Target: large ribosomal subunit protein bL21 from Endomicrobium trichonymphae

Target sequence: MYAIIKTGGKQYKVEKGVSLVVEKLKGVEAGQEVILREVLLLADGEKLTVGKPIIESARVVAKVVSQKRGPKVLVFKRKPKKGYKKLQGHRQYVTELEITGINT

Starting minibinder: SPEELRIIIDILRRILKILVIRAPRTKSPEEAEAIEEFIFRILAIIADLHEELEEEEEEEEEEQ

Backbone model:
């Protein structure tokens, strides 16, 4: 059984017991339980549920493992001005989660 | 129009059901990964279309 969730503008495939690194979740600390409510799809063997766009009855439960900075990423920045280009180093803050359950 | 958006969303949801059923039954890991990426893209399109549908429904209610 797996789900596809949306958090921080990105989609993730999750299963119970899987670790996941997502965009920083505000207001949580390591060791806390969080509920991910934007569940787009549930697949349980041959049983499929697809959200409209969210499956309102579904929740993904996760434990916060850590709040940390992600690896450095070089970002190519282009401003609206003609001919301006900039290469930047960027590190995003991320939250590491352990998926503890998928509840329907 | 809202009716056209609902039809498109329904078609995409039907495609999703086919892809999800096929992904675990594919013979190659490369094909399975490609199907999974396609599923992600269709879900993103459905979300965008639902947002547009909500905006159009609000406009129709205000005009009534």
């Amino acid at each position: 059984m797996y789900a596809i969730i949306k958090t921080g503008g990105k989609q993730y495939k999750v299963e119970k017991g899987v670790s996941l690194v997502v965009e920083k979740l505000k207001g949580v600390e390591a060791g806390q339980e969080v509920i991910l409510r934007e569940v787009l799809l549930l697949a349980d063997g041959e049983k499929l549920t697809v959200g409209k766009p969210i499956i309102e009855s579904a929740r993904v439960v996760a434990k916060v493992v850590s709040q940390k900075r992600g690896p450095k990423v070089l970002v190519f920045k282009r401003k609206p001005k003609k001919g301006y280009k900039k290469l930047q180093g960027h590190r995003q803050y991320v939250t590491e989660l352990e998926i503890t359950g998928i509840n329907t | 129009s809202p009716e056209e958006l609902r039809i498109i969303i329904d078609i995409l949801r039907r495609i999703l059901k086919i892809l999800v059923i096929r992904a675990p039954r594919t013979k190659s890991p490369e094909e399975a990964e490609a199907i999974e990426e396609f599923i992600f893209r269709i879900l993103a399109i459905i979300a965008d279309l639902h947002e547009e549908l909500e905006e159009e429904e609000e406009e129709e209610e205000e005009e009534q």

Every structure and binding effect here is predicted from modelled interfaces, not measured.

## Mutant 1: V20W/H50I

Problem: Our template, the best design so far, is the starting binder. Its V20, in helix 1, rests against target L48, and its H50, in helix 2, against target K52 and P53. With V20W/H50I, would it be predicted to hold the target more firmly?

Solution: No, far less firmly, so the template stays. The model cannot place this mutant reliably. Tryptophan may crowd the site, and isoleucine removes a polar ring, but either change could be responsible.

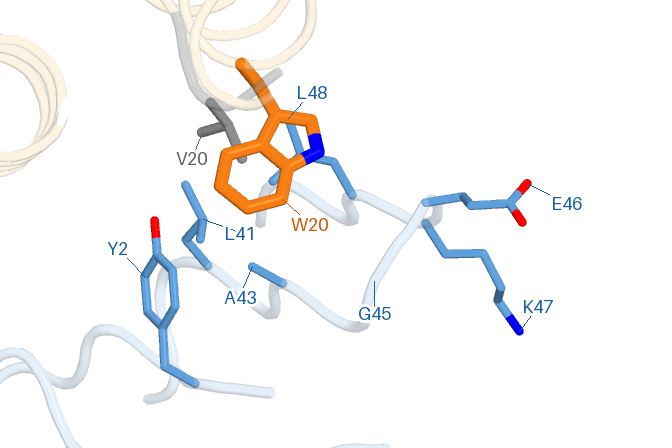
V20W near target L41, A43 and L48, with the old side chain gray, the new one orange and target residues blue. The close-ups each come from a single predicted structure, whose polar contacts are dashed; some don't hold up in repeat predictions, and the text doesn't count them.

## Mutant 2: I21R

Problem: Binder I21, in helix 1, has no lasting contact with the target. Does I21R help or hurt predicted binding?

Solution: Neither, and the template is unchanged. The arginine only grazes target E46, apparently too little for their opposite charges to matter.

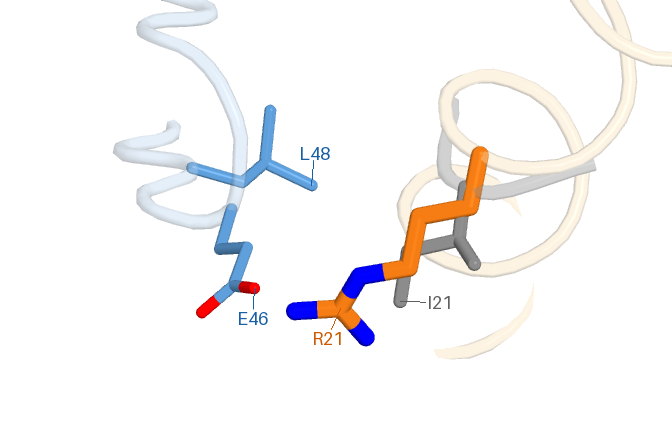
I21R with target E46 and L48.

## Mutant 3: F40M/A44D

Problem: In helix 2, binder F40 lies against target I4, Q11, Y12 and K13, and its backbone hydrogen-bonds to Q11. Binder A44 just brushes Q11. What does F40M/A44D do to predicted affinity?

Solution: It raises it, and this mutant becomes the template. M40 keeps the phenylalanine's contacts, while D44 forms a salt bridge with target K6 and a hydrogen bond to Q11. These polar links are a likely source of the gain, though neither change is tested alone.

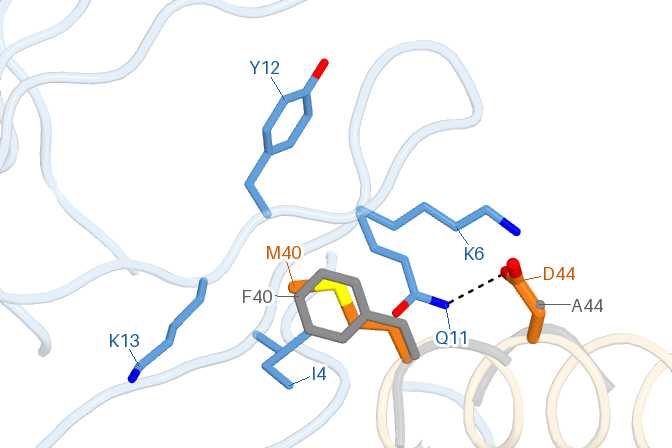
F40M/A44D with target I4, K6, Q11, Y12 and K13.

## Mutant 4: L16K

Problem: Binder L16, in helix 1, leans on target V50. Which is expected to bind more tightly, L16K or the template?

Solution: The template, by a wide margin, so we keep it. No dependable complex emerges for the mutant. Burying a charge beside a nonpolar valine is probably costly.

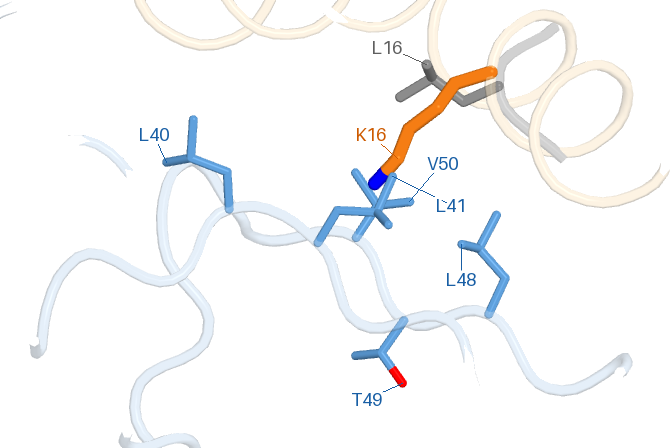
L16K, laid onto the earlier design's pose, near target L41, L48 and V50.

## Mutant 5: L16A/I21R/E62A

Problem: Binder L16 touches target V50, while I21 and E62, near the end of helix 2, make no regular target contact. Does L16A/I21R/E62A hold on more tightly in the model?

Solution: Seemingly yes, and it is our new template. A16 only skims V50, but R21 now lies against target L48. Binder K17 also reaches target V50, binder V20 reaches target L41, and binder I46 reaches target P53. A smaller residue at 16 may let the helices settle closer. I21R did little by itself earlier, but we cannot apportion the credit here.

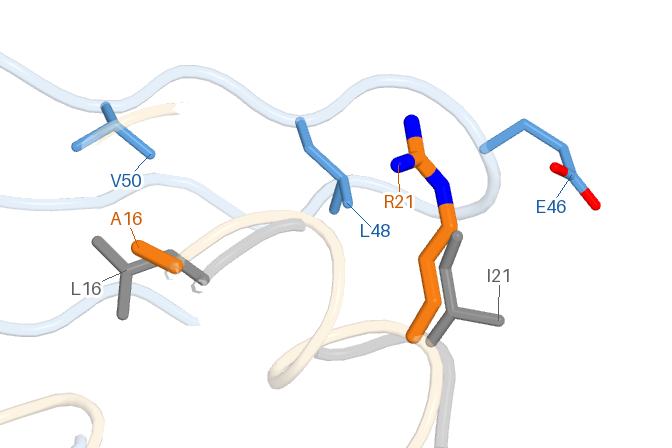
L16A and I21R with target E46, L48 and V50.

## Mutant 6: D10I/K17V

Problem: In helix 1, binder D10 lightly touches target K52, and K17 spans target L48 and V50. Would D10I/K17V give a firmer predicted hold?

Solution: No, a much weaker one, and the template stands. I10 loses K52, and V17 reaches only L48. Binder I46 leaves target P53, and binder H50 loses its hydrogen bond to the K52 backbone. Both the missing negative charge and valine's short reach may contribute.

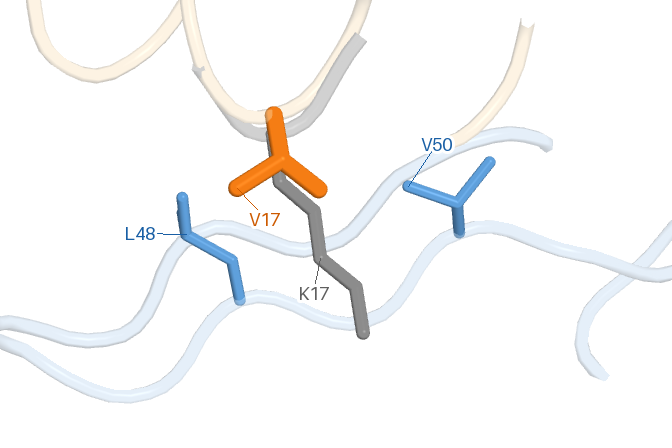
K17V with target L48 and V50.

## Mutant 7: V20R/I39M/D44S

Problem: Binder V20 sits against target L41 and L48. In helix 2, I39 grazes target I4 and L41, and D44 bonds to target K6 and Q11. Is V20R/I39M/D44S expected to help or hurt binding?

Solution: It hurts badly and is dropped. The model finds no convincing arrangement. A long, charged arginine seems ill suited to the leucines, and serine cannot make the salt bridge, so there are several suspects.

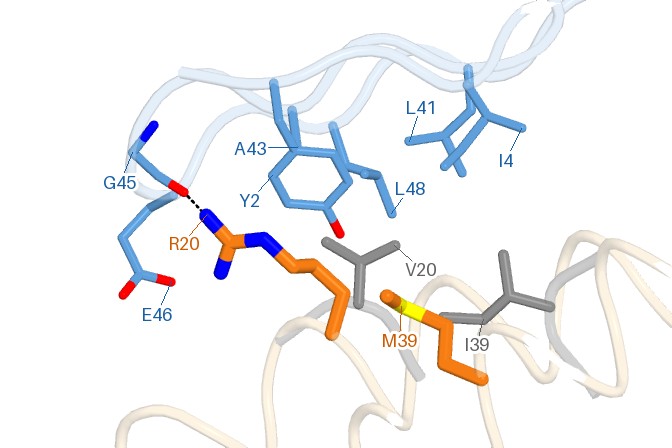
V20R and I39M with target I4, L41 and L48.

## Mutant 8: R13L/V20L/H50D

Problem: Binder R13, in helix 1, lies along target V50 and K52, hydrogen-bonding to the V50 backbone despite K52's like charge. Binder V20 meets target L41 and L48, and binder H50 contacts target K52 and P53. What happens to computed affinity with R13L/V20L/H50D?

Solution: It falls steeply, and we keep the template. The mutant's placement is uncertain. Relieving charge repulsion might seem attractive, but L13 and D50 cannot donate the old side-chain hydrogen bonds, and L20 adds bulk.

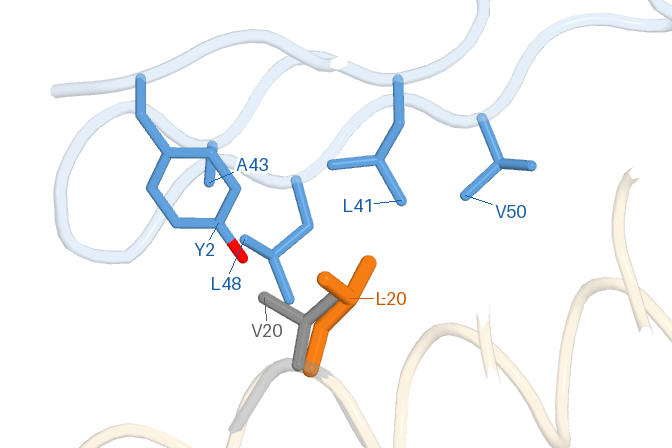
V20L, laid onto the earlier design's pose, near target L41, L48 and V50.

## Mutant 9: D10N/K17L/I46P

Problem: Binder D10 brushes target K52, binder K17 covers target L48 and V50, and binder I46, in helix 2, rests on target P53. Which is the tighter predicted binder, D10N/K17L/I46P or the template?

Solution: The template, by far, and it stays. The mutant yields no trustworthy complex. Proline in mid-helix breaks backbone hydrogen bonding and may distort helix 2, although the other changes could also matter.

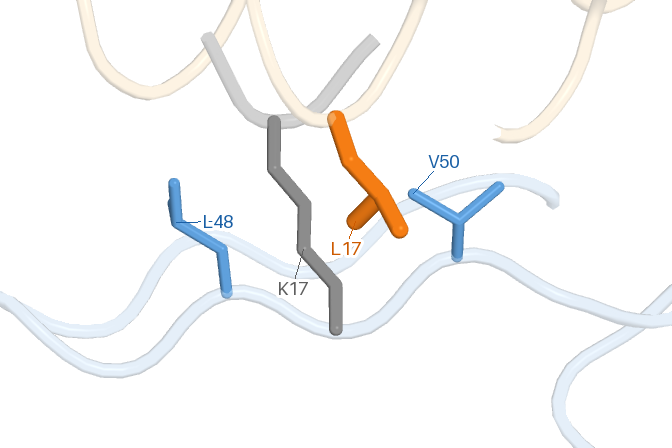
K17L with target L48 and V50.

## Mutant 10: I39M/I46V/A47L

Problem: Along helix 2, binder I39 skims target I4 and L41, while I46 and A47 both touch target P53. Is I39M/I46V/A47L modelled to grip more tightly?

Solution: Seemingly not; its grip loosens, and we set it aside. M39 presses against I4, L47 touches target K6, L40 and P53, and binder R13 gains a hydrogen bond to the target G51 backbone. However, V46 hardly reaches P53, and binder H50 loses its bond to target K52. The added contacts may come at the expense of the fit around this loop.

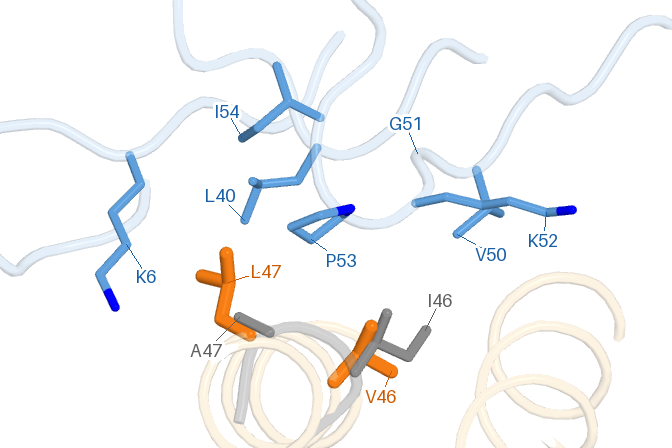
A47L and I46V with target K6, L40, K52 and P53.

## Mutant 11: I39F

Problem: Binder I39 makes only glancing contact with target I4 and L41. With I39F, would the predicted hold be firmer?

Solution: No, far weaker, so the template remains. F39 lies against I4, but binder I46 comes away from target P53. Perhaps the ring shifts helix 2, which would echo the poor results of both mutants carrying M39.

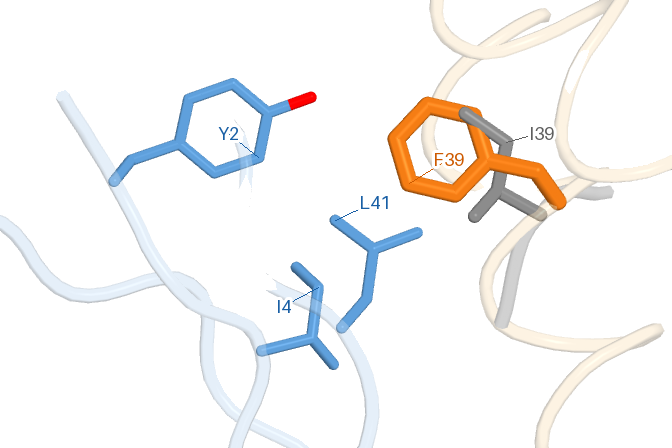
I39F with target Y2, I4 and L41.

## Mutant 12: K17I

Problem: Binder K17 stretches across target L48 and V50. Does K17I help or hurt binding in the model?

Solution: It hurts, and K17 stays. Isoleucine keeps V50 but loses L48. Lysine's long, flexible carbon chain can apparently cover both while leaving its charge in water, a reach the branched residue lacks.

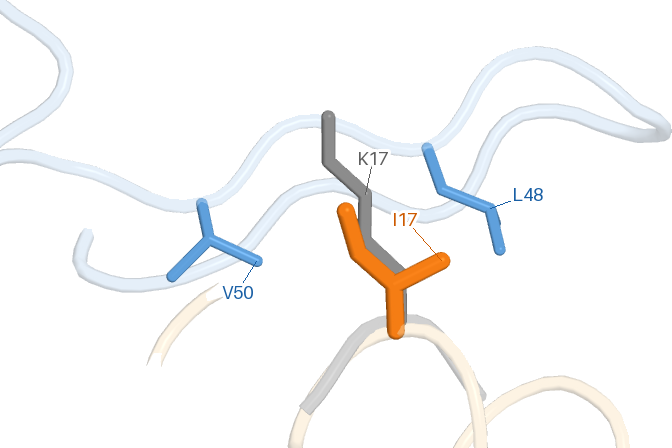
K17I with target L48 and V50.

## Mutant 13: R13N/K17M

Problem: Binder R13 contacts target V50 and K52 and bonds to the V50 backbone, while binder K17 touches target L48 and V50. How does R13N/K17M affect predicted affinity?

Solution: It reduces it greatly and is not kept. The model settles on no clear binding position. Asparagine may be too short to replace arginine, so we cannot tell whether methionine alone could stand in for lysine.

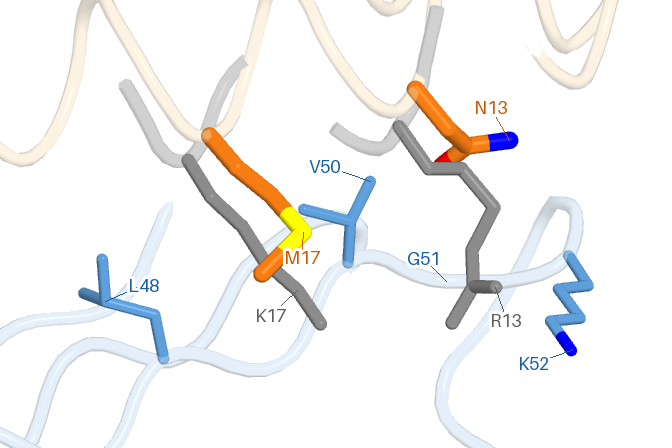
R13N/K17M with target L48, V50, G51 and K52.

## Mutant 14: D10S/K17E/D44W

Problem: Binder D10 grazes target K52, binder K17 lies over target L48 and V50, and binder D44 pairs with target K6 and Q11. Which should bind more tightly by prediction, D10S/K17E/D44W or the template?

Solution: The template wins easily and is retained. S10 loses its contact, E17 keeps only L48, and W44 merely brushes Q11, with no salt bridge. A new hydrogen bond from binder R21 to the target E46 backbone apparently cannot offset these losses.

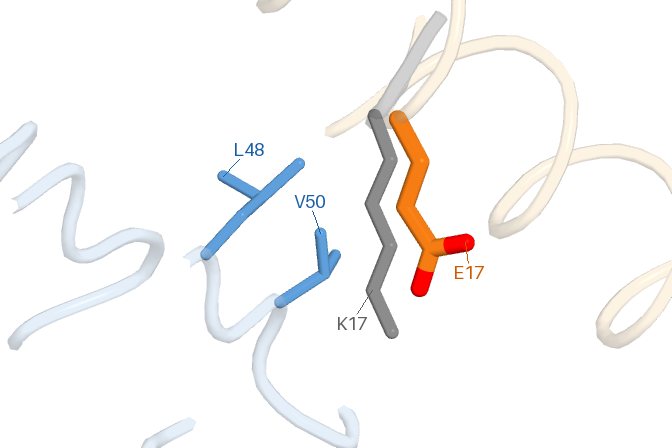
K17E with target L48 and V50.

## Mutant 15: R13Q/I15R/I18S

Problem: Binder R13 lies along target V50 and K52 and bonds to the V50 backbone. I15 and I18, also in helix 1, have no consistent target contact. Is R13Q/I15R/I18S predicted to hold on more tightly?

Solution: Seemingly not; its grip weakens, and the template stands. Q13 keeps both neighbors but bonds to the target G51 backbone instead, and binder I46 loses target P53. R15 and S18 stay clear of the target, though removing the isoleucines might loosen the binder's own fold.

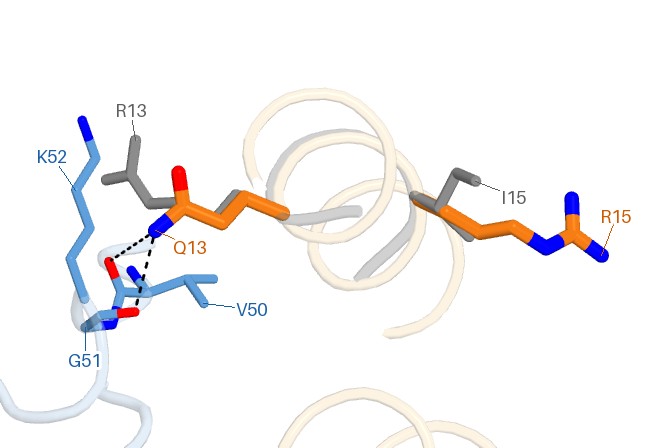
R13Q and I15R with target V50, G51 and K52.

## Mutant 16: V20I/I46V

Problem: Binder V20 nestles against target L41 and L48, and binder I46 against target P53. Would V20I/I46V make the modelled hold firmer?

Solution: No, much less firm, so it is discarded. Although each change adds or removes just one carbon, no reliable complex forms in the model. Every larger residue tried at 20 has gone with this result, suggesting a tight space, but always alongside other changes.

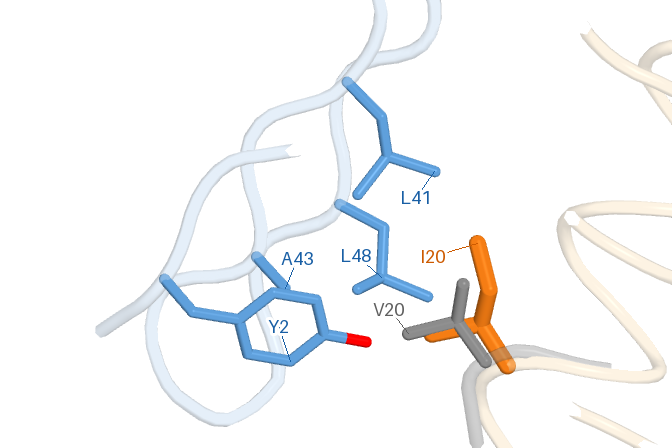
V20I with target Y2, L41, A43 and L48.

## Mutant 17: P24Q

Problem: Binder P24, at the far end of helix 1, makes no persistent target contact. Is P24Q predicted to help or hurt binding?

Solution: It helps, and this mutant becomes the template. Q24 hydrogen-bonds to the backbone of target G45, in a loop, and binder A16 sits more snugly against target V50. Glutamine offers a donor that proline lacks, and probably secures this edge of the interface.

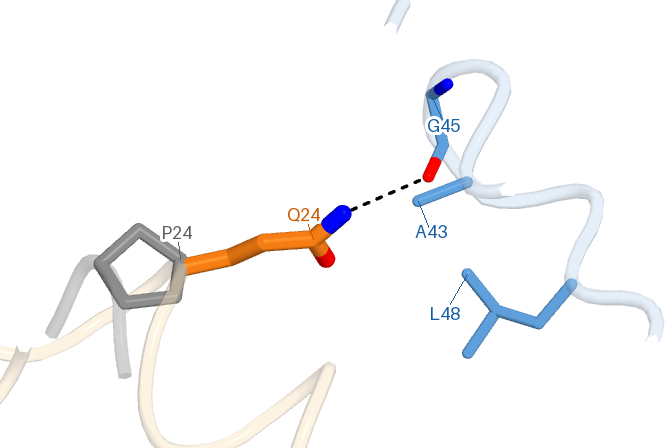
P24Q with target A43, G45 and L48.

## Mutant 18: A16I/K17E

Problem: Binder A16 touches target V50, and binder K17 touches target L48 and V50. What does A16I/K17E do to expected affinity?

Solution: It lowers it sharply, and the template stays. I16 still meets V50, but E17 keeps only L48. Binder V20, R21 and I46 lose target L41, L48 and P53, respectively. This nearly reverses the gains of mutant 5, suggesting that bulk at 16 holds the helices away, though K17E may share the blame.

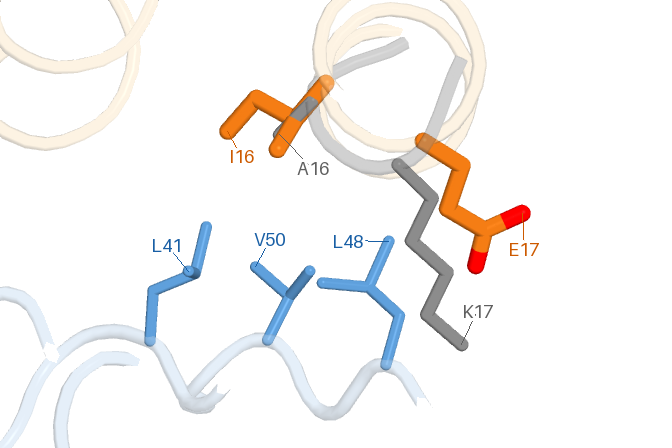
A16I/K17E with target L41, L48 and V50.

## What the target wants

The best design is mutant 17, which carries L16A/I21R/P24Q/F40M/A44D/E62A. It is predicted to bind far better than the starting binder, with a confidently modelled interface.

Final sequence: SPEELRIIIDILRRIAKILVRRAQRTKSPEEAEAIEEFIMRILDIIADLHEELEEEEEEEEAEQ

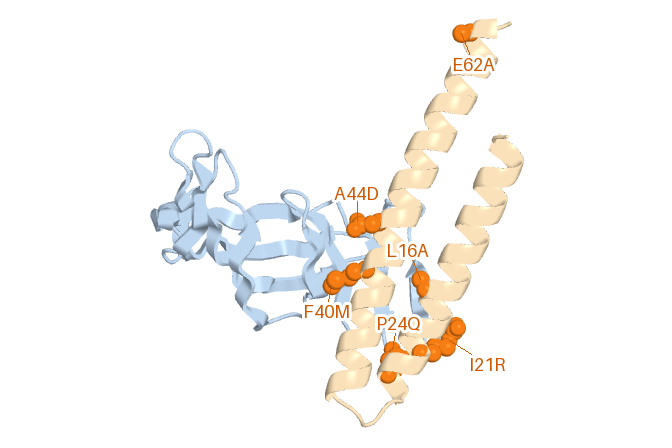
The final complex, with the target pale blue, the binder pale orange and side chains that differ from the start as orange spheres.

On binder helix 1, the predictions favor a close fit over target L41, L48 and V50: small A16, compact V20, and the long carbon chains of K17 and R21. Polar residues flank this patch. Binder R13 and Q24 hydrogen-bond to the target backbone at V50 and G45, and binder D10 forms a salt bridge with target K52 in the final model.

On helix 2, they favor nonpolar M40 and L43 over the target strands around I4, with acidic E36 and D44 facing target K13 and K6. Binder I46, A47 and H50 cover target P53, and H50 also bonds to the K52 backbone.

The clearest things to avoid, each predicted to weaken binding alone, are lysine at binder position 16, isoleucine at 17 and phenylalanine at 39. Combined changes also caution against enlarging V20, shortening I46, placing proline within helix 2, or giving up R13 or D44. Overall, the predictions favor a snug nonpolar center with polar bonds at its edges over added hydrophobic bulk.